User: The target is a DUF3284 domain-containing protein: MNTFKTEVLLKYSAKDIFNIFTKSARLNFPNFNEKKAVGTFVQQKNNKRFKVEITNFEKNRVYEIKTSNKRESTITRYELVHIDLENTKLIFIESESKRNIFGKINSALVRVLFGKRQPEEFNKFIKKLEMELENNSVNL

The starting antibody Fv is: VH: EVQLQQSGAELVKPGASVKLSCKASGYTFAINYFYWVKQRPGQGPEWIGEIRLSTGRAKFNEKFKSKATLTVDKSSSTAYIQLSSLTSEDSAVYYCSSENPYDPSQRGLAYWGQGTTLTVSS VL: DVVMTQTPKFLLVSAGDRVTITCKASQSVYNQLAWYQQKPGQSPKLLIYYASNRFTGVPDRFTGSGYGTDFTFTISAVQAEDLAVYFCQQLNYLSVTFGGGTKLEIK

This is the structural model for those sequences.
């Protein structure tokens, strides 16, 4: 079980940040309904081994997805902690688990790749998120 | 291309007040916050506070809440710091700074003014 | 408030030497740490953000590493132009805090 946790202070309201998560969910889940988001899922068409499911969706507070097959799963969780009208703490938690005994070789390679690169991938995500947030604020 | 131009050096008496300025030029509409930093010789920098250009809302280091007042003029993209009840402990270089307005994900103070030297002397 | 403890306070080295500067936070700042260079008589310049990412135009000899509370800044082969004070800064909390600085002198 590998867990990567980090956080960042975002100088935007929790509502504005969560609206980006909702937009992403609407684009990625064809049957997405904001009032019934939990349990919404999609199967990867080019790789039927993976299911992507919304496992938590609390408006302005939590967005969580699970990507899984029979052998492994990844839970990606975004938590928003309100500080004030212009500041929100974003907490990012990503957990991986493996369900088979072949994980020693694959697990070592995965830990090298994901463990060493997870901070870099988070930085890329934050860059995209902040660019999207900035576009929205400029158009006010 | 963003430039922060600060007002000139000040020599003031104890007990007085002073108002320092920081004018942004270049791509100024992307600047979200102006940061103010105090630096005394031989000491590390101290964050005084920050002010959001679009709203005029300020936040302060608790140490400076009663010492400093932050304001902005949106039309000129200029930030101000007023320091009151000056003592010799207020003698320092005062910097304004901003994060990178072209890439807000770069967490750090990318642009700095040239600094304003304040000397409080009897 | 998060206290940033920076060591050493002073380094005297020769050109070509490897320099290592440490910054320790009193509580976790995750990767939300920046490094600055301040040459004599100049304003600070941002070198590193997110603990390890070089800012635009920063030479490869400047590197940063660390996560949580313990951070390291390295100059792999010091050049004469690197004479400066170096300091860290955390940005994970509303109350921004800086390290006390490390003065680097060459020869």
């Amino acid at each position: 079980m590998n867990t990567f946790k980090t956080e960042v202070l975002l100088k935007y309201s929790a509502k504005d940040i969560f609206n980006i998560f909702t937009k992403s969910a609407r684009l990625n889940f064809p049957n997405f309904n904001e009032k019934k988001a939990v349990g919404t899922f999609v199967q990867q068409k080019n790789n039927k081994r993976f299911k992507v499911e919304i496992t938590n969706f609390e408006k302005n507070r939590v967005y969580e997805i699970k990507t899984s097959n029979k052998r492994e799963s990844t839970i990606t969780r975004y938590e928003l902690v309100h500080i004030d009208l212009e500041n929100t703490k974003l907490i990012f938690i990503e957990s991986e688990s493996k369900r088979n005994i072949f994980g020693k070789i694959n697990s070592a390679l995965v830990r090298v790749l994901f463990g060493k690169r997870q901070p870099e991938e988070f930085n890329k995500f934050i860059k995209k998120l902040e660019m999207e947030l900035e576009n929205n604020s400029v158009n006010l | 291309e963003v430039q922060l131009q600060q007002s000139g050096a000040e020599l003031v008496k104890p007990g007085a007040s002073v108002k320092l300025s920081c004018k942004a030029s270049g791509y100024t509409f992307a600047i979200n916050y102006f940061y103010w930093v105090k630096q005394r010789p031989g000491q590390g920098p101290e964050w005084i506070g920050e002010i959001r250009l679009s709203t005029g809302r300020a936040k302060f280091n608790e140490k400076f809440k009663s010492k400093a007042t932050l304001t902005v003029d949106k039309s000129s993209s200029t930030a101000y710091i007023q320091l009151s009840s000056l003592t010799s402990e207020d003698s320092a270089v005062y910097y304004c700074s901003s994060e990178n307005p072209y890439d807000p994900s770069q967490r750090g103070l990318a642009y700095w003014g040239q600094g304003t030297t304040l000397t409080v002397s009897s | 408030d998060v206290v940033m403890t920076q060591t050493p306070k002073f380094l005297l080295v020769s050109a070509g030497d490897r320099v290592t500067i440490t910054c320790k936070a009193s509580q976790s700042v995750y990767n939300q740490l920046a490094w600055y260079q301040q040459k004599p008589g100049q304003s600070p310049k941002l070198l590193i953000y997110y603990a390890s990412n070089r800012f635009t135009g920063v030479p490869d000899r400047f590197t940063g590493s660390g996560y949580g509370t313990d951070f390291t800044f390295t100059i792999s082969a010091v050049q004469a132009e690197d004479l400066a004070v170096y300091f860290c800064q955390q940005l994970n909390y509303l109350s921004v805090t800086f390290g006390g600085g490390t003065k680097l002198e060459i020869k």

Where does the antibody sit?

Advisor: It covers the target's strand from Lys5 to Leu9, the loop residue Lys11, a patch including Asp84 and Glu86, and a helical face from Asn123 to Glu130. Antibody residues carry H: or L: for the heavy or light chain, target residues have no prefix, and numbering is sequential along each chain. All structures and binding effects here are computed predictions, not experimental measurements.

User: What does L:Tyr50Lys do in CDR-L2?

Advisor: Predicted binding is about the same, so the starting design remains the parent, the best so far against which each variant is compared. The tyrosine rests against Asn123, whereas lysine finds no lasting partner. The salt bridge from H:Arg107 to Glu130 also disappears, without evident cost.

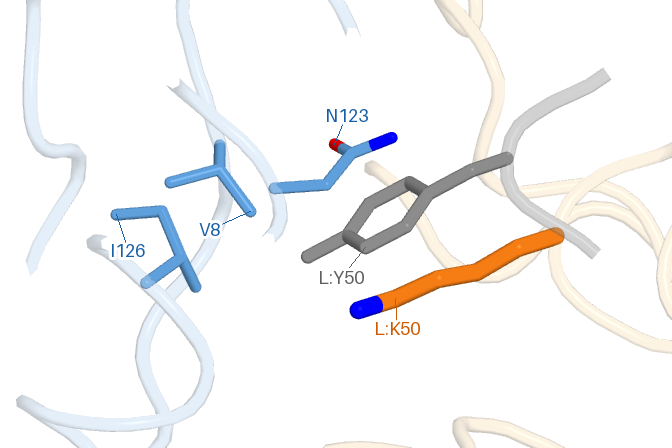
L:Tyr50Lys near Val8, Asn123 and Ile126, with the old side chain gray, the new one orange and target residues blue. Dashes in these pictures mark polar contacts in a single prediction; the discussion ignores those that don't recur across predictions.

User: And L:Tyr30Asp + L:Asn92Leu, in CDR-L1 and CDR-L3?

Advisor: This variant is predicted to bind far more weakly. In the parent, L:Tyr30 lies along Lys5, Thr6 and Glu7, while L:Asn92 hydrogen-bonds to Glu7 and, through its backbone, to Lys89. The variant cannot be placed reliably. Aspartate may repel Glu7, and leucine's side chain cannot hydrogen-bond to it, but their effects are not separated.

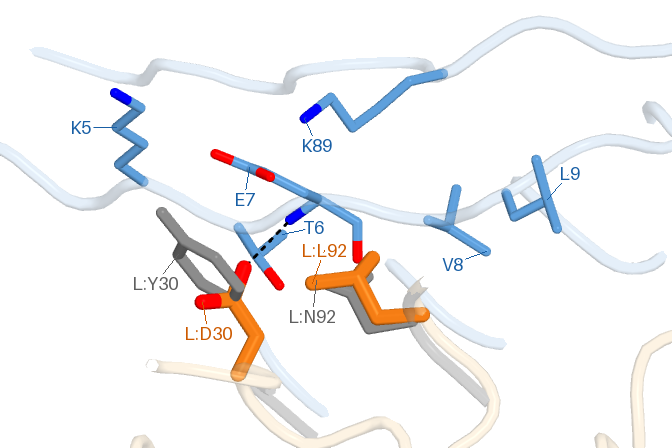
L:Tyr30Asp + L:Asn92Leu beside the target's Lys5 to Leu9 and Lys89.

User: How does H:Thr55Arg fare in CDR-H2?

Advisor: It is inferior by the score. Threonine hydrogen-bonds to Glu86, and with arginine the binding arrangement becomes uncertain. A positive charge might seem to suit that acid, but a long arginine may be hard to accommodate near H:Arg52 and H:Arg57.

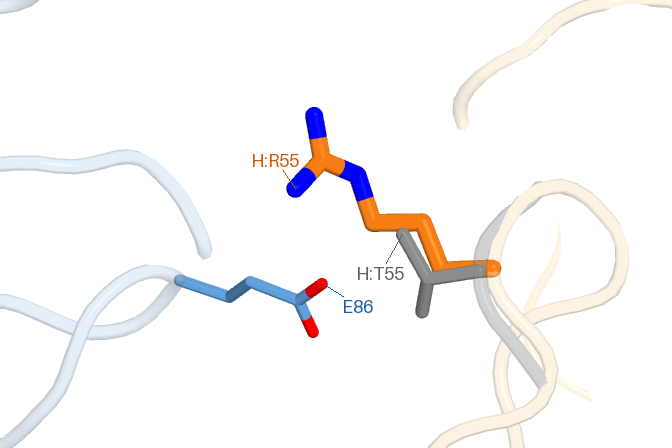
H:Thr55Arg near Glu86, with the variant overlaid on the parent's pose.

User: What about L:Tyr93Met in CDR-L3?

Advisor: The score is essentially level, and the parent stays. Tyrosine only grazes Leu9 and Lys89, and methionine only Leu9. Elsewhere, L:Tyr30 gains a hydrogen bond to Glu7, L:Asn92 shifts its own from Glu7 to the Leu9 backbone, and H:Asp103 loses its packing against Lys127. These changes may roughly cancel.

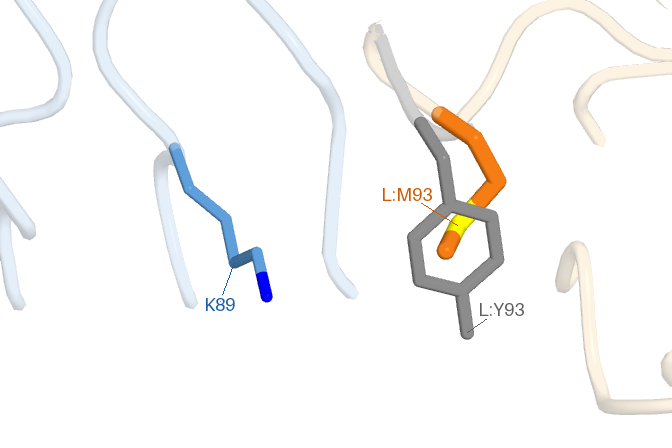
L:Tyr93Met beside the target's Lys89.

User: What happens with H:Asp103Lys in CDR-H3?

Advisor: Predicted binding hardly changes, and the replacement is not kept. Aspartate lies against Lys127 and forms a salt bridge with it, while lysine makes no persistent contact. That bridge may be worth little, as is common when water competes for the charges.

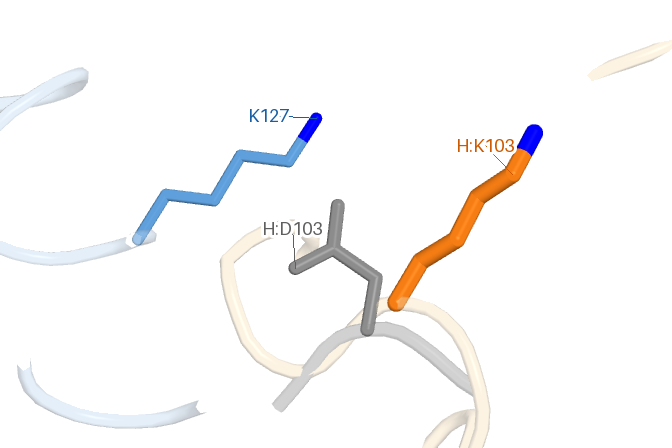
H:Asp103Lys beside the target's Lys127.

User: And H:Arg52Asp + H:Pro104Val, in CDR-H2 and CDR-H3?

Advisor: Predicted binding is much weaker. The parent's arginine hydrogen-bonds to the Lys11 backbone, and its proline sits against Glu130. No dependable complex emerges for the variant. An acid near Glu86 could be repelled, and losing proline could loosen the loop; either or both may be responsible.

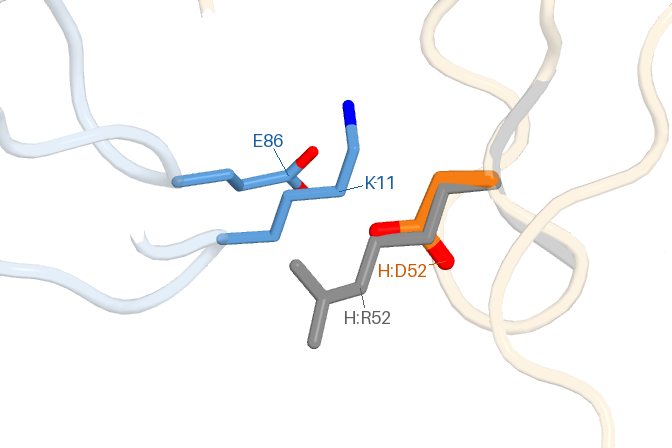
H:Arg52Asp near Lys11 and Glu86, superimposed on the parent's pose.

User: What does H:Asp103Leu give?

Advisor: It roughly ties with the parent, which is retained. Leucine gives up the salt bridge and merely brushes Lys127. Since both a positive and a nonpolar side chain are tolerated, the acid here appears dispensable.

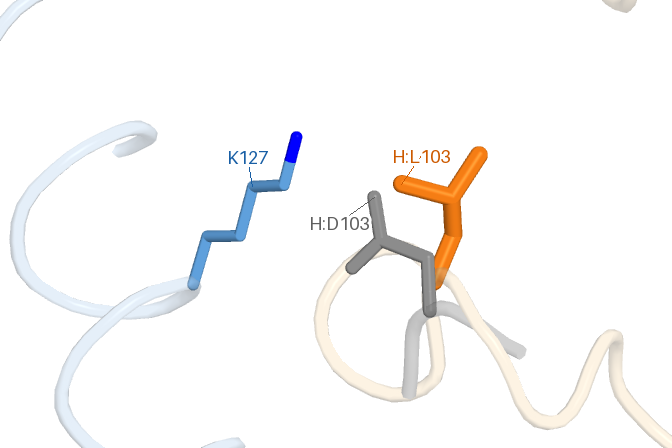
H:Asp103Leu next to the target's Lys127.

User: How about H:Asn32Asp + H:Arg107Met, in CDR-H1 and CDR-H3?

Advisor: The pair is far inferior by the score. H:Asn32 only skims Tyr12 and Glu134, but H:Arg107 hydrogen-bonds to the Leu9 backbone and pairs with Glu130. The variant's placement is unresolved. Removing a positive charge and adding a negative one plausibly suits this acidic helical face poorly, though neither replacement is isolated.

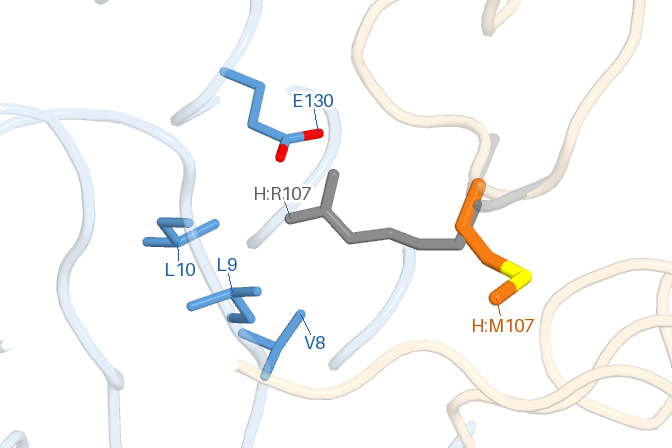
H:Arg107Met near Val8, Leu9, Leu10 and Glu130, overlaid on the parent's pose.

User: What comes of H:Glu50Trp + H:Arg57Val in CDR-H2?

Advisor: The variant is predicted to bind more weakly. In the parent, H:Glu50 forms a salt bridge with Lys11, and H:Arg57 both bridges to and leans on Glu86. The new contacts are too uncertain to describe, but neither tryptophan nor valine can pair with a charge, which may explain the decline.

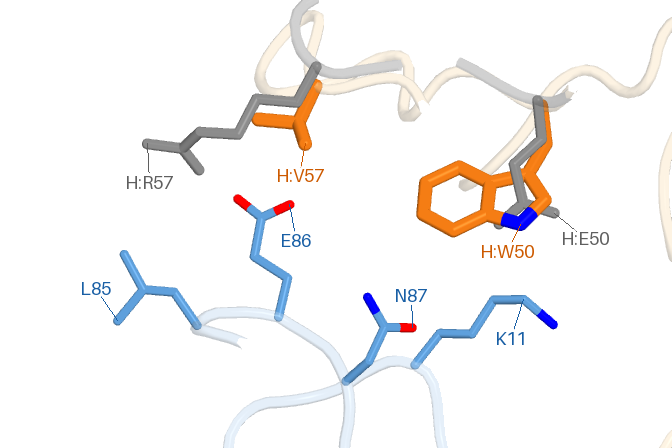
H:Glu50Trp + H:Arg57Val with the target's Lys11, Leu85, Glu86 and Asn87.

User: And H:Asn32Lys + L:Tyr30Pro, in CDR-H1 and CDR-L1?

Advisor: Predicted binding is stronger, and this variant becomes the parent. Where asparagine scarcely reached the target, the longer, positive lysine forms a salt bridge with Glu134 and hydrogen-bonds to the Lys11 backbone, which H:Arg52 releases. Proline keeps tyrosine's contact with Glu7 but gives up Lys5 and Thr6. The new charge pair is a plausible cause, although proline may also contribute by stiffening its loop.

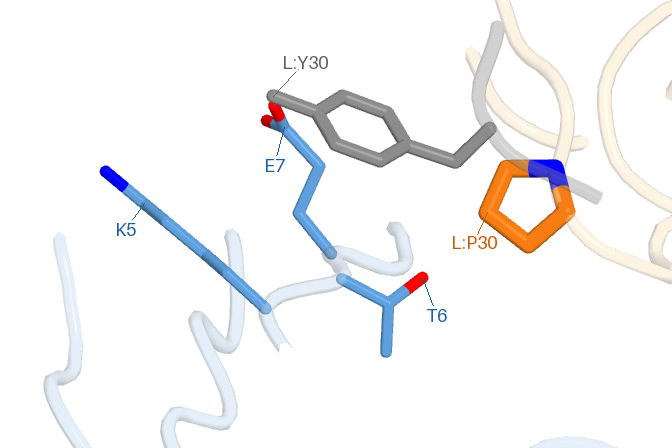
L:Tyr30Pro alongside the target's Lys5, Thr6 and Glu7.

User: What does H:Tyr33Arg + L:Tyr93Leu do, in CDR-H1 and CDR-L3?

Advisor: Against the new parent, it is inferior by the score. There, H:Tyr33 lies against Lys11 and hydrogen-bonds to Glu86. Arginine still touches Lys11 but loses that bond and brings like charges together. L:Leu93, like the tyrosine before it, only grazes Leu9, so the arginine is the likelier cause, though it is not tested alone.

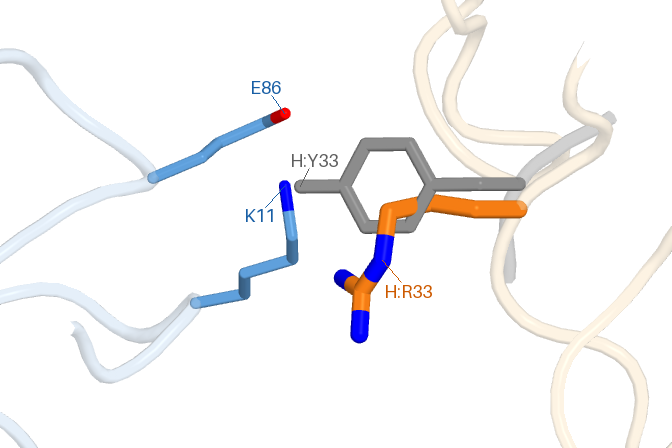
H:Tyr33Arg near the target's Lys11 and Glu86.

User: How does L:Val96Pro fare in CDR-L3?

Advisor: It is predicted to bind more tightly and is carried forward. Neither valine nor proline holds a contact with the target, and H:Arg57 loses its packing against Glu86, so the contacts do not explain the gain. Proline might steady a useful loop shape.

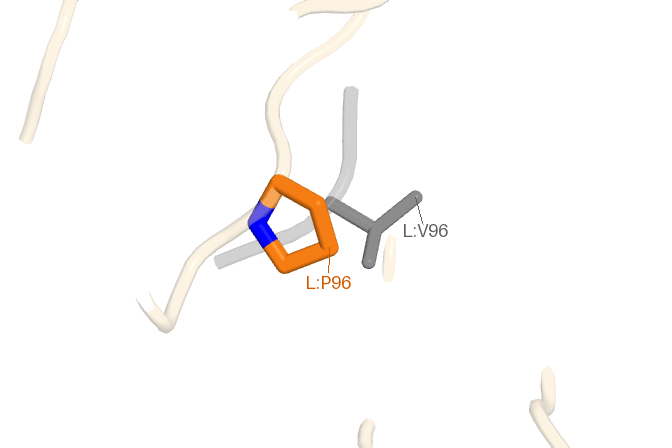
L:Val96Pro, with no target residue close enough to be drawn.

User: What about L:Asn31Ser + L:Gln32Trp in CDR-L1?

Advisor: This variant is superior by the score and takes over as parent. Serine drops asparagine's hydrogen bond to Asn123 and just brushes Pro119. Where glutamine rested on Val8, tryptophan spans Val8, Phe122 and Ile126 and hydrogen-bonds to the Glu7 backbone. L:Tyr50 also gains packing against Pro119 and a hydrogen bond to its backbone, while H:Tyr33 loses its bond to Glu86. The large ring probably suits the nonpolar surface between strand and helix, but the result belongs to the pair.

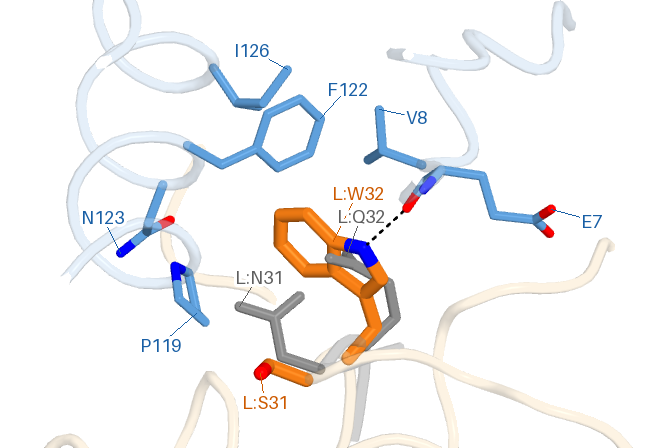
L:Asn31Ser + L:Gln32Trp among Glu7, Val8, Pro119, Phe122, Asn123 and Ile126.

User: And H:Lys59Gln in CDR-H2?

Advisor: Predicted binding is practically unchanged, so the parent stands. Lysine's salt bridge with Asp84 gives way to glancing contact with Asp84 and Asn87. Meanwhile, H:Tyr35 gains a hydrogen bond to Lys11 and H:Arg57 settles against Glu86 again, perhaps compensating.

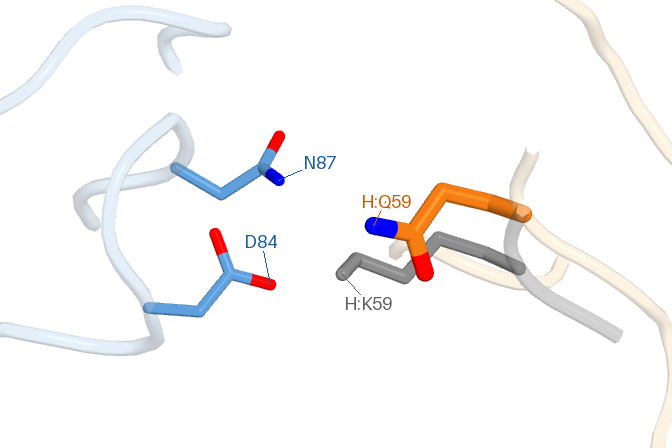
H:Lys59Gln near the target's Asp84 and Asn87.

User: Which design is best overall?

Advisor: It carries H:Asn32Lys + L:Tyr30Pro + L:Asn31Ser + L:Gln32Trp + L:Val96Pro. It is predicted to bind far more tightly than the start, with a confidently modelled interface.

Its sequence is: VH: EVQLQQSGAELVKPGASVKLSCKASGYTFAIKYFYWVKQRPGQGPEWIGEIRLSTGRAKFNEKFKSKATLTVDKSSSTAYIQLSSLTSEDSAVYYCSSENPYDPSQRGLAYWGQGTTLTVSS VL: DVVMTQTPKFLLVSAGDRVTITCKASQSVPSWLAWYQQKPGQSPKLLIYYASNRFTGVPDRFTGSGYGTDFTFTISAVQAEDLAVYFCQQLNYLSPTFGGGTKLEIK

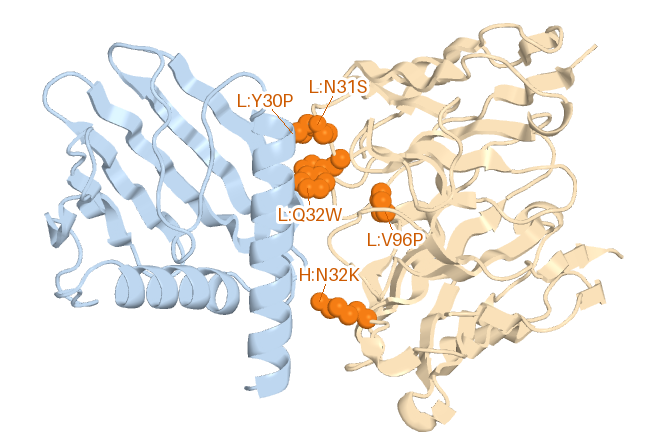
The whole final complex, with the target pale blue, the antibody pale orange and side chains that differ from the start as orange spheres.

User: What does this target want from a binder?

Advisor: The predictions favor matched charges on the heavy chain: H:Lys32 facing Glu134, H:Arg107 facing Glu130, H:Arg52 and H:Arg57 around Glu86, and acidic H:Glu50 with aromatic H:Tyr33 at Lys11. The salt bridges from H:Asp103 and H:Lys59 appear optional.

On the light chain, they favor a large aromatic, L:Trp32, over Val8, Phe122 and Ile126, with L:Tyr50 against Pro119 and Asn123, nonpolar L:Leu94 against Leu9 and Ile83, and polar L:Asn92 bonding to Glu7. L:Pro96 helps without a direct contact.

They argue against arginine in place of the small H:Thr55. Less certainly, because those replacements come in pairs, they also discourage acids near Glu7, Glu86 or Glu134, arginine in place of H:Tyr33 beside Lys11, and nonpolar substitutes for H:Glu50, H:Arg57 or H:Arg107.